The target is an ESAT-6-like protein from unclassified Paenibacillus.

Target sequence: MATSSEVYDAANQLDRIAGRLQQEADAFNRKRGSIVSAVKDLGDMSVDNDWSKAYSSMRSLVSELNKAVQNARRYGDQLLSQEQAQRRQRA
Starting binder, the first parent sequence: MKKKKKRRKRLKNLEDLIDILKIFIFVYKVAKKSGLNSKNVENILSFVANILKKFLDDDDWEIVKAKAKKIFGDDEEIYESFEKILKKAKDEK

Backbone model:
């Protein structure tokens, strides 16, 4: 069984990954003007909508990671409470 | 002259595309190892395949492969995932 400290460490690592994924999603979206313009010059008018769908999907993945971080931290809180209760019972 | 300027503009767009592919490979690796929603990953991969089909001719494929190897060459797992995406996009063209 994991300790509360181990669960918090895992949650913090996942939070850093979520933050990096958010940064990468924003970097993706900043290239939209350059790429969409170039594709429209080639005659493809659908790419702007496709870009929005891809960006939305990246943001959804960030949201999934953030939820996993929240769940992990709540589990860590539960373990911490149990660990503290066990220490009081042994006193 | 117009051909040379148009080729240079396409090469700059290919640099931006390669940057985007770097992002997609990171997303794919995270999602695969974390068990994230496969629908979102499929949407992102479908976009990559579609955009590659619209930009790449035979000369562009070799440029993209060369740059990808430089960027990802130290991580064979990531490079193999990238090559699969490129091959799928080329085969669908």
């Amino acid at each position: 069984m994991a300790t509360s400290s181990e669960v918090y460490d895992a949650a913090n690592q996942l939070d850093r990954i979520a933050g990096r994924l958010q940064q990468e999603a924003d970097a993706f979206n900043r290239k939209r003007g350059s790429i969409v313009s170039a594709v429209k010059d080639l005659g493809d008018m659908s790419v702007d909508n496709d870009w929005s769908k891809a960006y939305s999907s990246m943001r959804s993945l960030v949201s999934e990671l953030n939820k996993a971080v929240q769940n992990a931290r709540r589990y860590g809180d539960q373990l911490l409470s149990q660990e503290q209760a066990q220490r009081r019972q042994r006193a | 002259m117009k051909k040379k300027k148009k080729r240079r503009k396409r090469l700059k767009n290919l640099e931006d595309l390669i940057d985007i592919l770097k992002i997609f490979i990171f997303v794919y690796k995270v999602a695969k190892k974390s068990g994230l929603n496969s629908k979102n990953v499929e949407n992102i991969l479908s976009f990559v395949a579609n955009i590659l089909k619209k930009f790449l001719d035979d000369d562009d494929w070799e440029i993209v492969k060369a740059k990808a190897k430089k960027i990802f060459g130290d991580d064979e797992e990531i490079y193999e995932s990238f090559e699969k995406i490129l091959k799928k996009a080329k085969d669908e063209k």

Nothing described here has been made or tested in a laboratory: the structures are computed, and so is every effect on binding.

## Variant 1: I23T

The edit replaces Ile23, in the middle of binder helix 2, with threonine. Predicted binding is weaker, and the parent sequence stays as it was. In the parent, Ile23 lies against target residues Glu24, Ala27 and Phe28, a mostly greasy patch. The model does not place Thr23 firmly enough to read its contacts. A likely reason for the loss is that threonine is smaller and more polar than isoleucine, so it has less to offer Ala27 and Phe28.

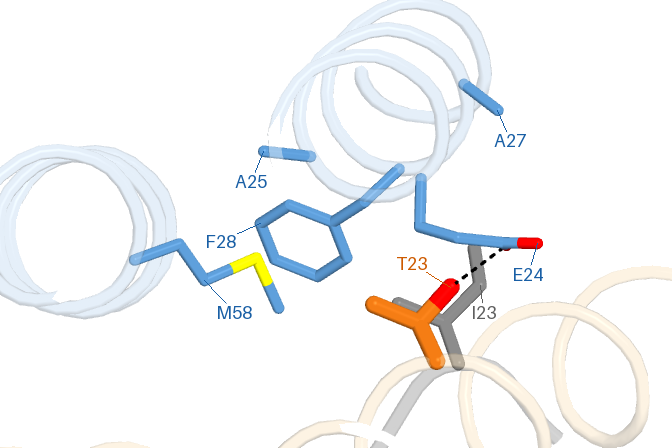
Close-up of I23T, with the old side chain in gray, the new one in orange and target residues Glu24, Ala25, Ala27, Phe28 and Met58 in blue. The close-ups each come from a single predicted structure, whose polar contacts are dashed; the text counts only contacts that most of the models share.

## Variant 2: V27Q

Here Val27, one helical turn further along binder helix 2, becomes glutamine. The modelled interaction gets weaker, so valine is kept. Val27 has a single contact in the parent, with the target's Leu21, and the position of Gln27 is too uncertain to say what replaces it. The result fits a simple reading: a polar amide is a poorer partner for leucine than a small hydrophobic side chain is.

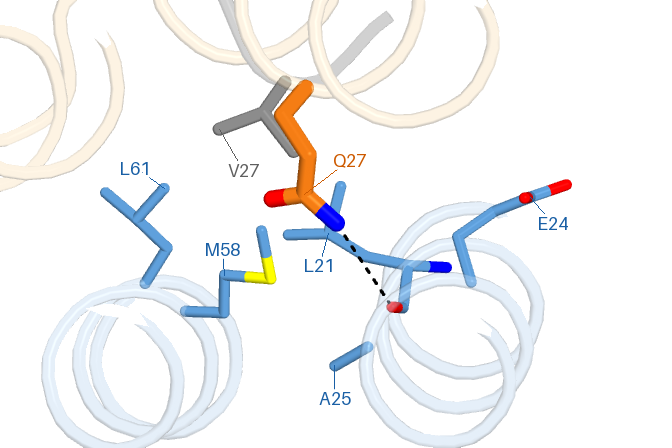
Close-up of V27Q, with target residues Leu21, Glu24, Ala25, Met58 and Leu61.

## Variant 3: I51L and F55H

Two edits come together on binder helix 3: isoleucine to leucine at 51, and phenylalanine to histidine at 55. Computed binding is essentially unchanged, and neither edit is carried forward. Ile51 makes only light contact with the target's Ile35, Val39 and Val47; Leu51 sits more firmly against Ile35 and Val47. Phe55 rests on Ala38, Val39 and Leu42, whereas His55 keeps Val39 and gains a hydrogen bond to Asp44. Perhaps the polar gain at 55 is offset by the lost hydrophobic contacts, but the pair cannot be separated.

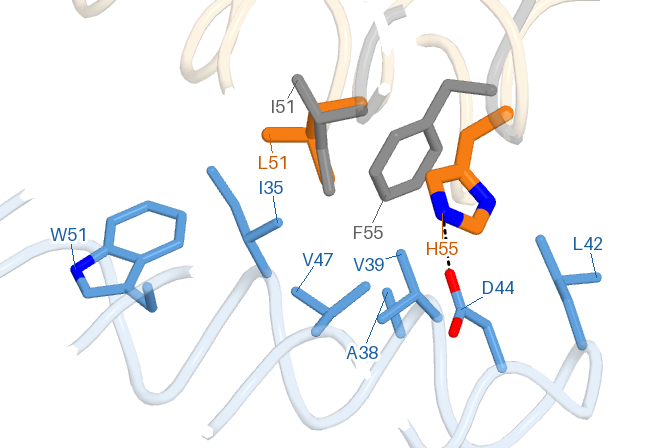
Close-up of F55H and I51L, with target residues Ile35, Ala38, Val39, Leu42, Asp44, Val47 and Trp51.

## Variant 4: I20F

Ile20, on binder helix 2, is exchanged for phenylalanine. Predicted binding goes down, and the parent sequence keeps its isoleucine. Ile20 touches two aromatic residues of the target, Phe28 and Trp51. Phe20 is just as hydrophobic in character, yet its placement is not settled in the model. Since greasiness is preserved, size is the more plausible problem: the larger ring may not fit where isoleucine does.

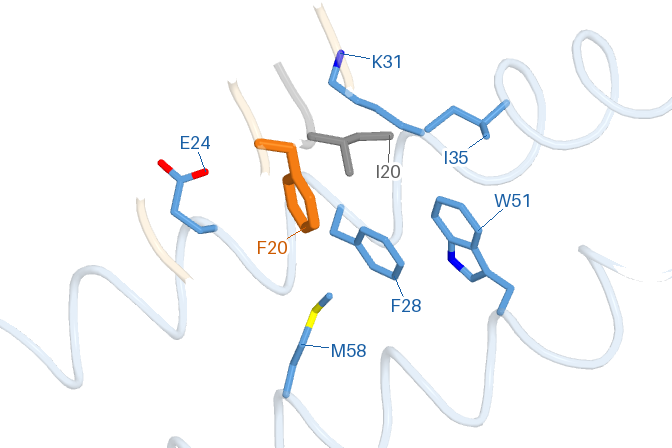
Close-up of I20F, with target residues Glu24, Phe28, Lys31, Ile35, Trp51 and Met58.

## Variant 5: N40S and K54E

This variant changes both ends of the helix 3 contact surface: Asn40 to serine and Lys54 to glutamate. The modelled interaction weakens, and both edits are dropped. Asn40 sits against the target's Ser57 and Leu61 and hydrogen-bonds to Glu64; Lys54 forms a salt bridge with Asp44. Neither new side chain has a dependable position. Glutamate would bring a negative charge towards a negatively charged aspartate, which probably hurts, but the shorter serine may contribute too, and this variant cannot divide the blame.

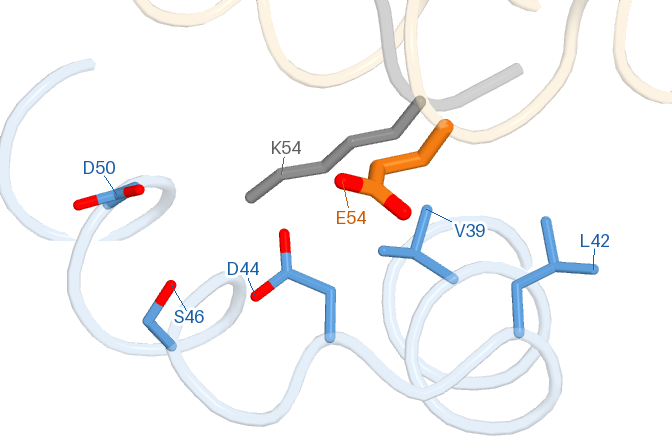
Close-up of K54E, with target residues Val39, Leu42, Asp44, Ser46 and Asp50.

## Variant 6: K54R

Now Lys54 is edited alone, to arginine. Computed binding is again weaker than the parent's, and lysine remains. The positive charge that pairs with the target's Asp44 is preserved, so charge alone does not account for the result. Arginine is bulkier than lysine, which may matter here, but its position in the model is too unsure to show how.

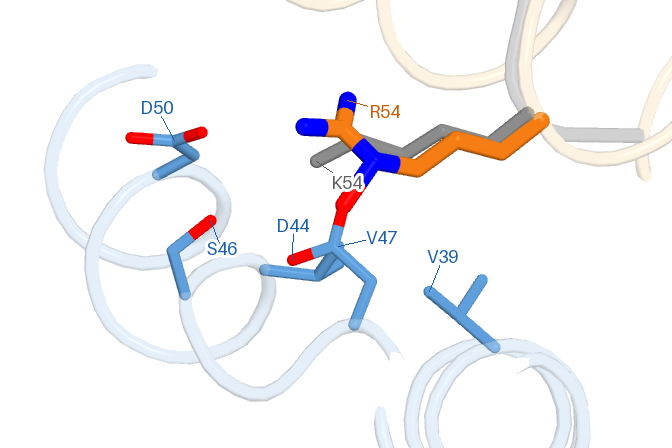
Close-up of K54R, with target residues Val39, Asp44, Ser46, Val47 and Asp50.

## Variant 7: V30F and N37L

Val30, near the end of binder helix 2, becomes phenylalanine, and Asn37, in the loop that follows, becomes leucine. The outcome is weaker predicted binding, and neither edit is kept. Val30 nestles against the target's Ile17 and Leu65; Asn37 has no steady partner there. Both new side chains are poorly defined in the model. Phenylalanine may be too large for the space valine fills, though the simultaneous change at 37 leaves that open.

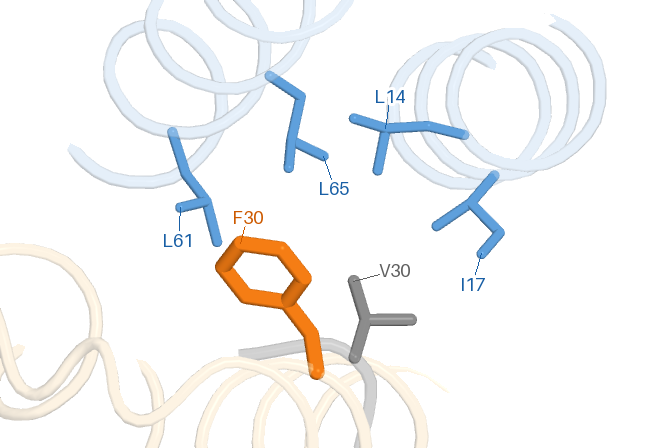
Close-up of V30F, with target residues Leu14, Ile17, Leu61 and Leu65.

## Variant 8: S34L and F47Q

Ser34, at the end of binder helix 2, is changed to leucine, and Phe47, in the middle of helix 3, to glutamine. The modelled interaction becomes much stronger, and both edits pass into the parent sequence. Ser34 has no steady target contact, while Leu34 reaches the target's Leu14, a natural match of two hydrophobic side chains. Phe47 touches Phe28, Asp50, Trp51 and Ala54; Gln47 instead meets Lys53 and Ala54. Nearby, the binder's Ile51 picks up Asp50 and Trp51, while Ile20 loses Phe28. The new leucine contact is an appealing explanation, but the gain belongs to the pair.

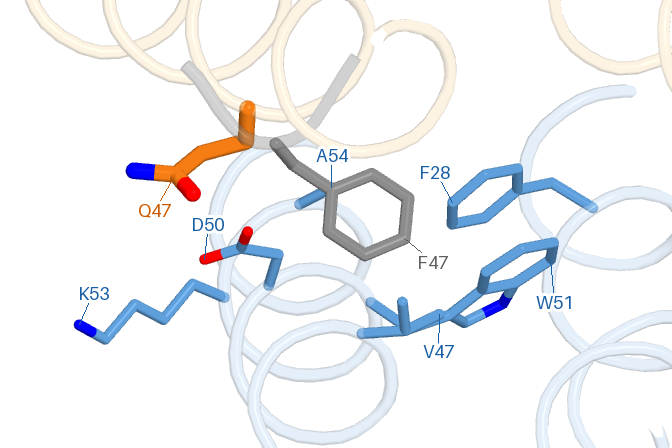
Close-up of F47Q, with target residues Phe28, Val47, Asp50, Trp51, Lys53 and Ala54.

## Variant 9: F26Q

Phe26, on binder helix 2, is replaced by glutamine. Predicted binding falls sharply, and phenylalanine stays. Phe26 covers the target's Arg20, Leu21 and Glu24, and Gln26 has no reliably modelled position over them. Glutamine lacks the broad hydrophobic surface of the ring, which probably explains much of the loss, especially beside Leu21.

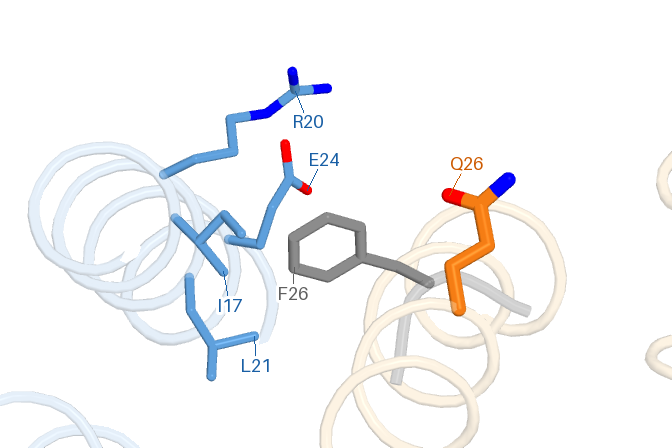
Close-up of F26Q, with target residues Ile17, Arg20, Leu21 and Glu24.

## Variant 10: F24Y and S46F

Phe24 on binder helix 2 becomes tyrosine, and Ser46 on helix 3 becomes phenylalanine. Computed binding goes up, and both edits join the parent sequence. Neither position has a steady target contact before or after the change, so the contacts do not explain the improvement. Any effect would have to be indirect, and the two edits cannot be told apart.

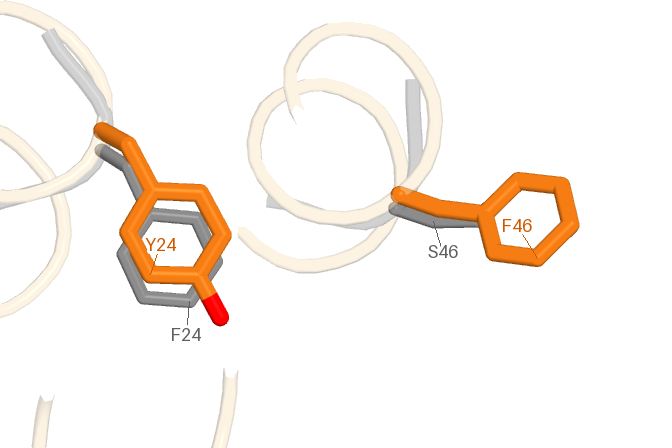
Close-up of F24Y and S46F, with no target residue near enough to be drawn.

## Variant 11: F55I

Phe55, towards the end of binder helix 3, is changed to isoleucine. The modelled interaction gets stronger, and isoleucine is carried forward. In the current parent, Phe55 lies against the target's Ile35 and Val39; Ile55 holds on to Val39 and adds Val47. A compact, branched side chain may simply suit these valines better than a flat ring. The surroundings shift as well: the binder's Lys54 trades its salt bridge with Asp44 for one with Asp50, Lys9 adds contact with Asp41, and Ile51 gives up Phe28.

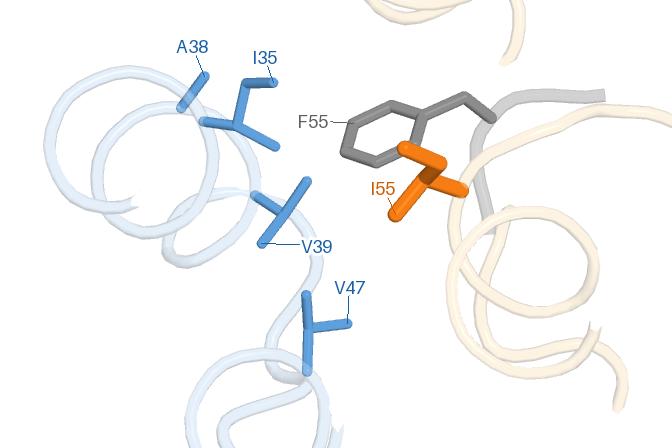
Close-up of F55I, with target residues Ile35, Ala38, Val39 and Val47.

## Variant 12: K22R and V30G

Two helix 2 positions change: Lys22 to arginine and Val30 to glycine. Predicted binding is weaker, so the parent sequence keeps both original residues. Lys22 has a salt bridge with the target's Glu24; Arg22 still touches that glutamate, but the salt bridge is gone. Val30 rests on Ile17, and Gly30, with no side chain, has no steady contact. Either loss could contribute, and nothing here isolates them.

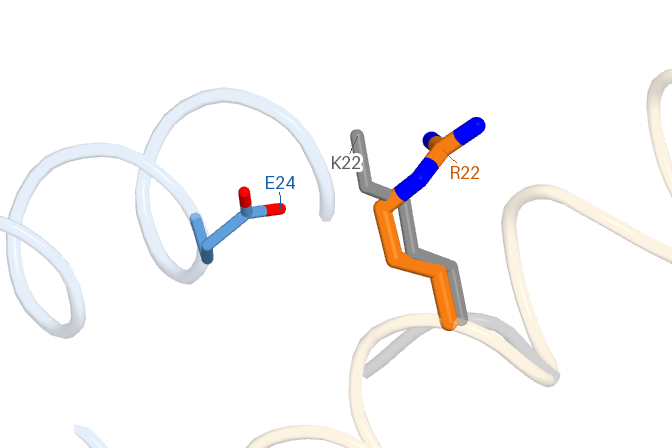
Close-up of K22R, with target residue Glu24.

## Variant 13: S38T

Ser38, in the loop between binder helices 2 and 3, becomes threonine. Computed binding drops a long way, and serine is retained. Ser38 hydrogen-bonds to the target's Glu64. Thr38 also carries a hydroxyl, yet it only grazes Leu61 and Glu64, and the hydrogen bond is absent. The extra methyl group may be enough to disturb a close fit. Lys9 of the binder also loses its contact with Asp41, though its salt bridge there is not listed as lost.

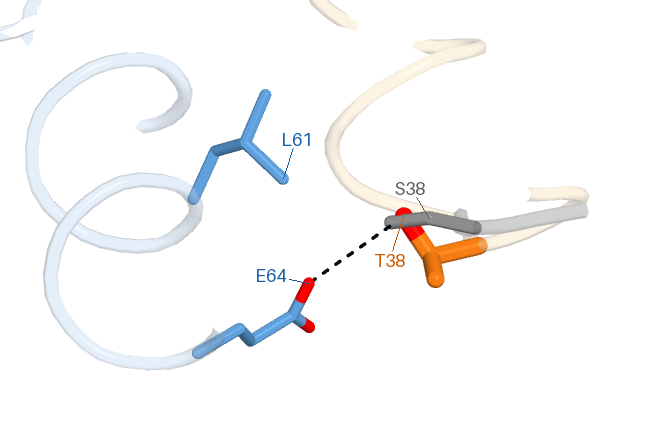
Close-up of S38T, with target residues Leu61 and Glu64.

## Variant 14: N40F and S38A

Ser38 is edited again, this time to alanine, alongside Asn40 to phenylalanine at the start of helix 3. The modelled interaction is far weaker, and neither edit is kept. In the parent, Ser38 and Asn40 each hydrogen-bond to the target's Glu64, and Asn40 also touches Ser60 and Leu61. Phe40 keeps those two neighbours, but both hydrogen bonds disappear. Neither new side chain can hydrogen-bond to glutamate, which likely accounts for part of the drop; the share of each is unknown.

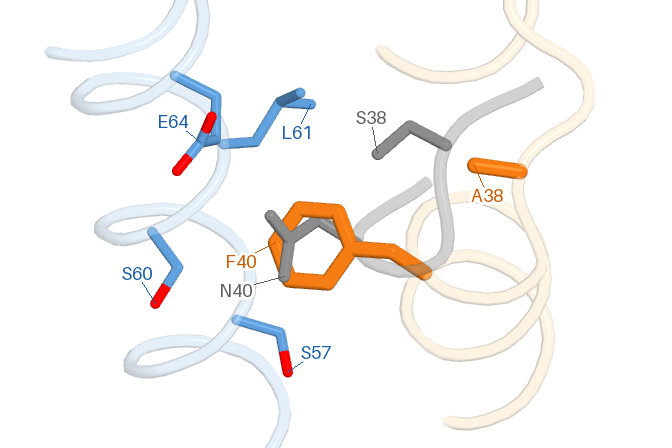
Close-up of N40F and S38A, with target residues Ser57, Ser60, Leu61 and Glu64.

## Variant 15: I20P and I51L

Ile20 on helix 2 becomes proline, and Ile51 on helix 3 becomes leucine. Predicted binding is much weaker, and the parent sequence is unchanged. The direct contacts look respectable: Pro20 swaps the target's Ile35 for Phe28 and keeps Trp51, while Leu51 keeps Asp50 and Trp51 and adds Phe28. Local contacts therefore do not explain the fall. Proline is poorly tolerated inside helices, so a disturbed helix 2 is a reasonable suspicion. Contacts from Lys9 to Asp41 and from Phe26 to Glu24 are also lost.

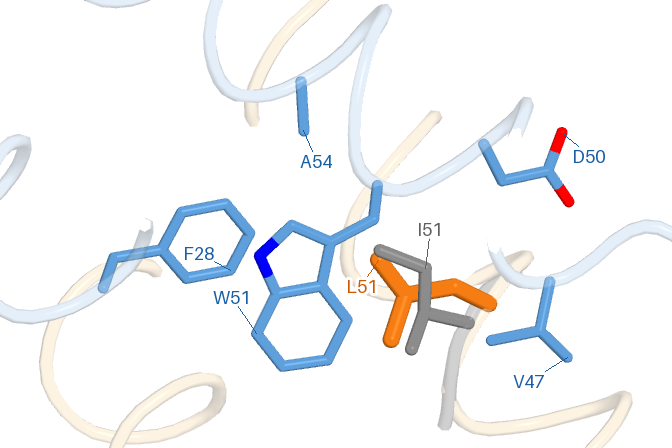
Close-up of I51L, with target residues Phe28, Val47, Asp50, Trp51 and Ala54.

## Variant 16: V41W

Val41, near the start of binder helix 3, is replaced by tryptophan. Computed binding goes down steeply, and valine stays. Val41 sits against the target's Leu61, whereas Trp41 makes only marginal contact with it. Both side chains are hydrophobic, so the much larger size of tryptophan is the likelier difficulty. The contact between the binder's Lys9 and Asp41 of the target is lost too.

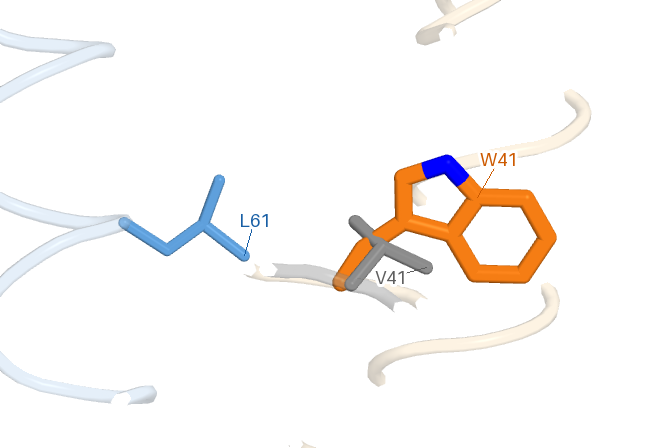
Close-up of V41W, with target residue Leu61.

## The best design and what this target wants

The best design overall is the F55I variant, which also carries S34L, F47Q, F24Y and S46F. Its predicted binding is far stronger than the starting binder's.

Final binder sequence: MKKKKKRRKRLKNLEDLIDILKIYIFVYKVAKKLGLNSKNVENILFQVANILKKILDDDDWEIVKAKAKKIFGDDEEIYESFEKILKKAKDEK

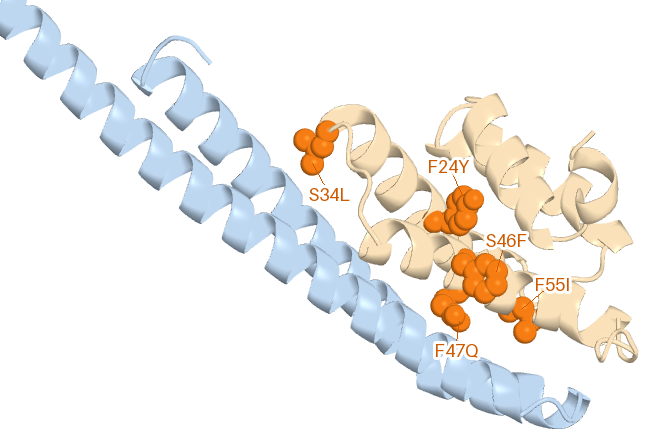
The whole final complex, with the target in pale blue, the binder in pale orange and the side chains that differ from the start as orange spheres.

The predictions favor a hydrophobic stripe along binder helix 2. Ile20, Ile23 and Val27 are best left as modest aliphatic residues, and Phe26 as an aromatic that covers Arg20, Leu21 and Glu24 of the target. Val30 also appears well sized, though both of its replacements were tested with a second edit. Leucine at 34 is favored together with glutamine at 47.

On helix 3, valine at 41 and isoleucine at 55 suit the target's Leu61 and its Val39 and Val47. Position 51 seems to accept isoleucine or leucine, but leucine was never tried alone.

Polar partners need equal care. Ser38 and Asn40 should keep their hydrogen bonds to Glu64, and Lys54 is preferred over arginine near Asp44 and Asp50. Lys22 pairs with Glu24, although its own importance is not isolated.

What the predictions advise against is polar substitution at 23, 27 or 26, oversized rings at 20 or 41, proline within helix 2, and even a small addition at Ser38.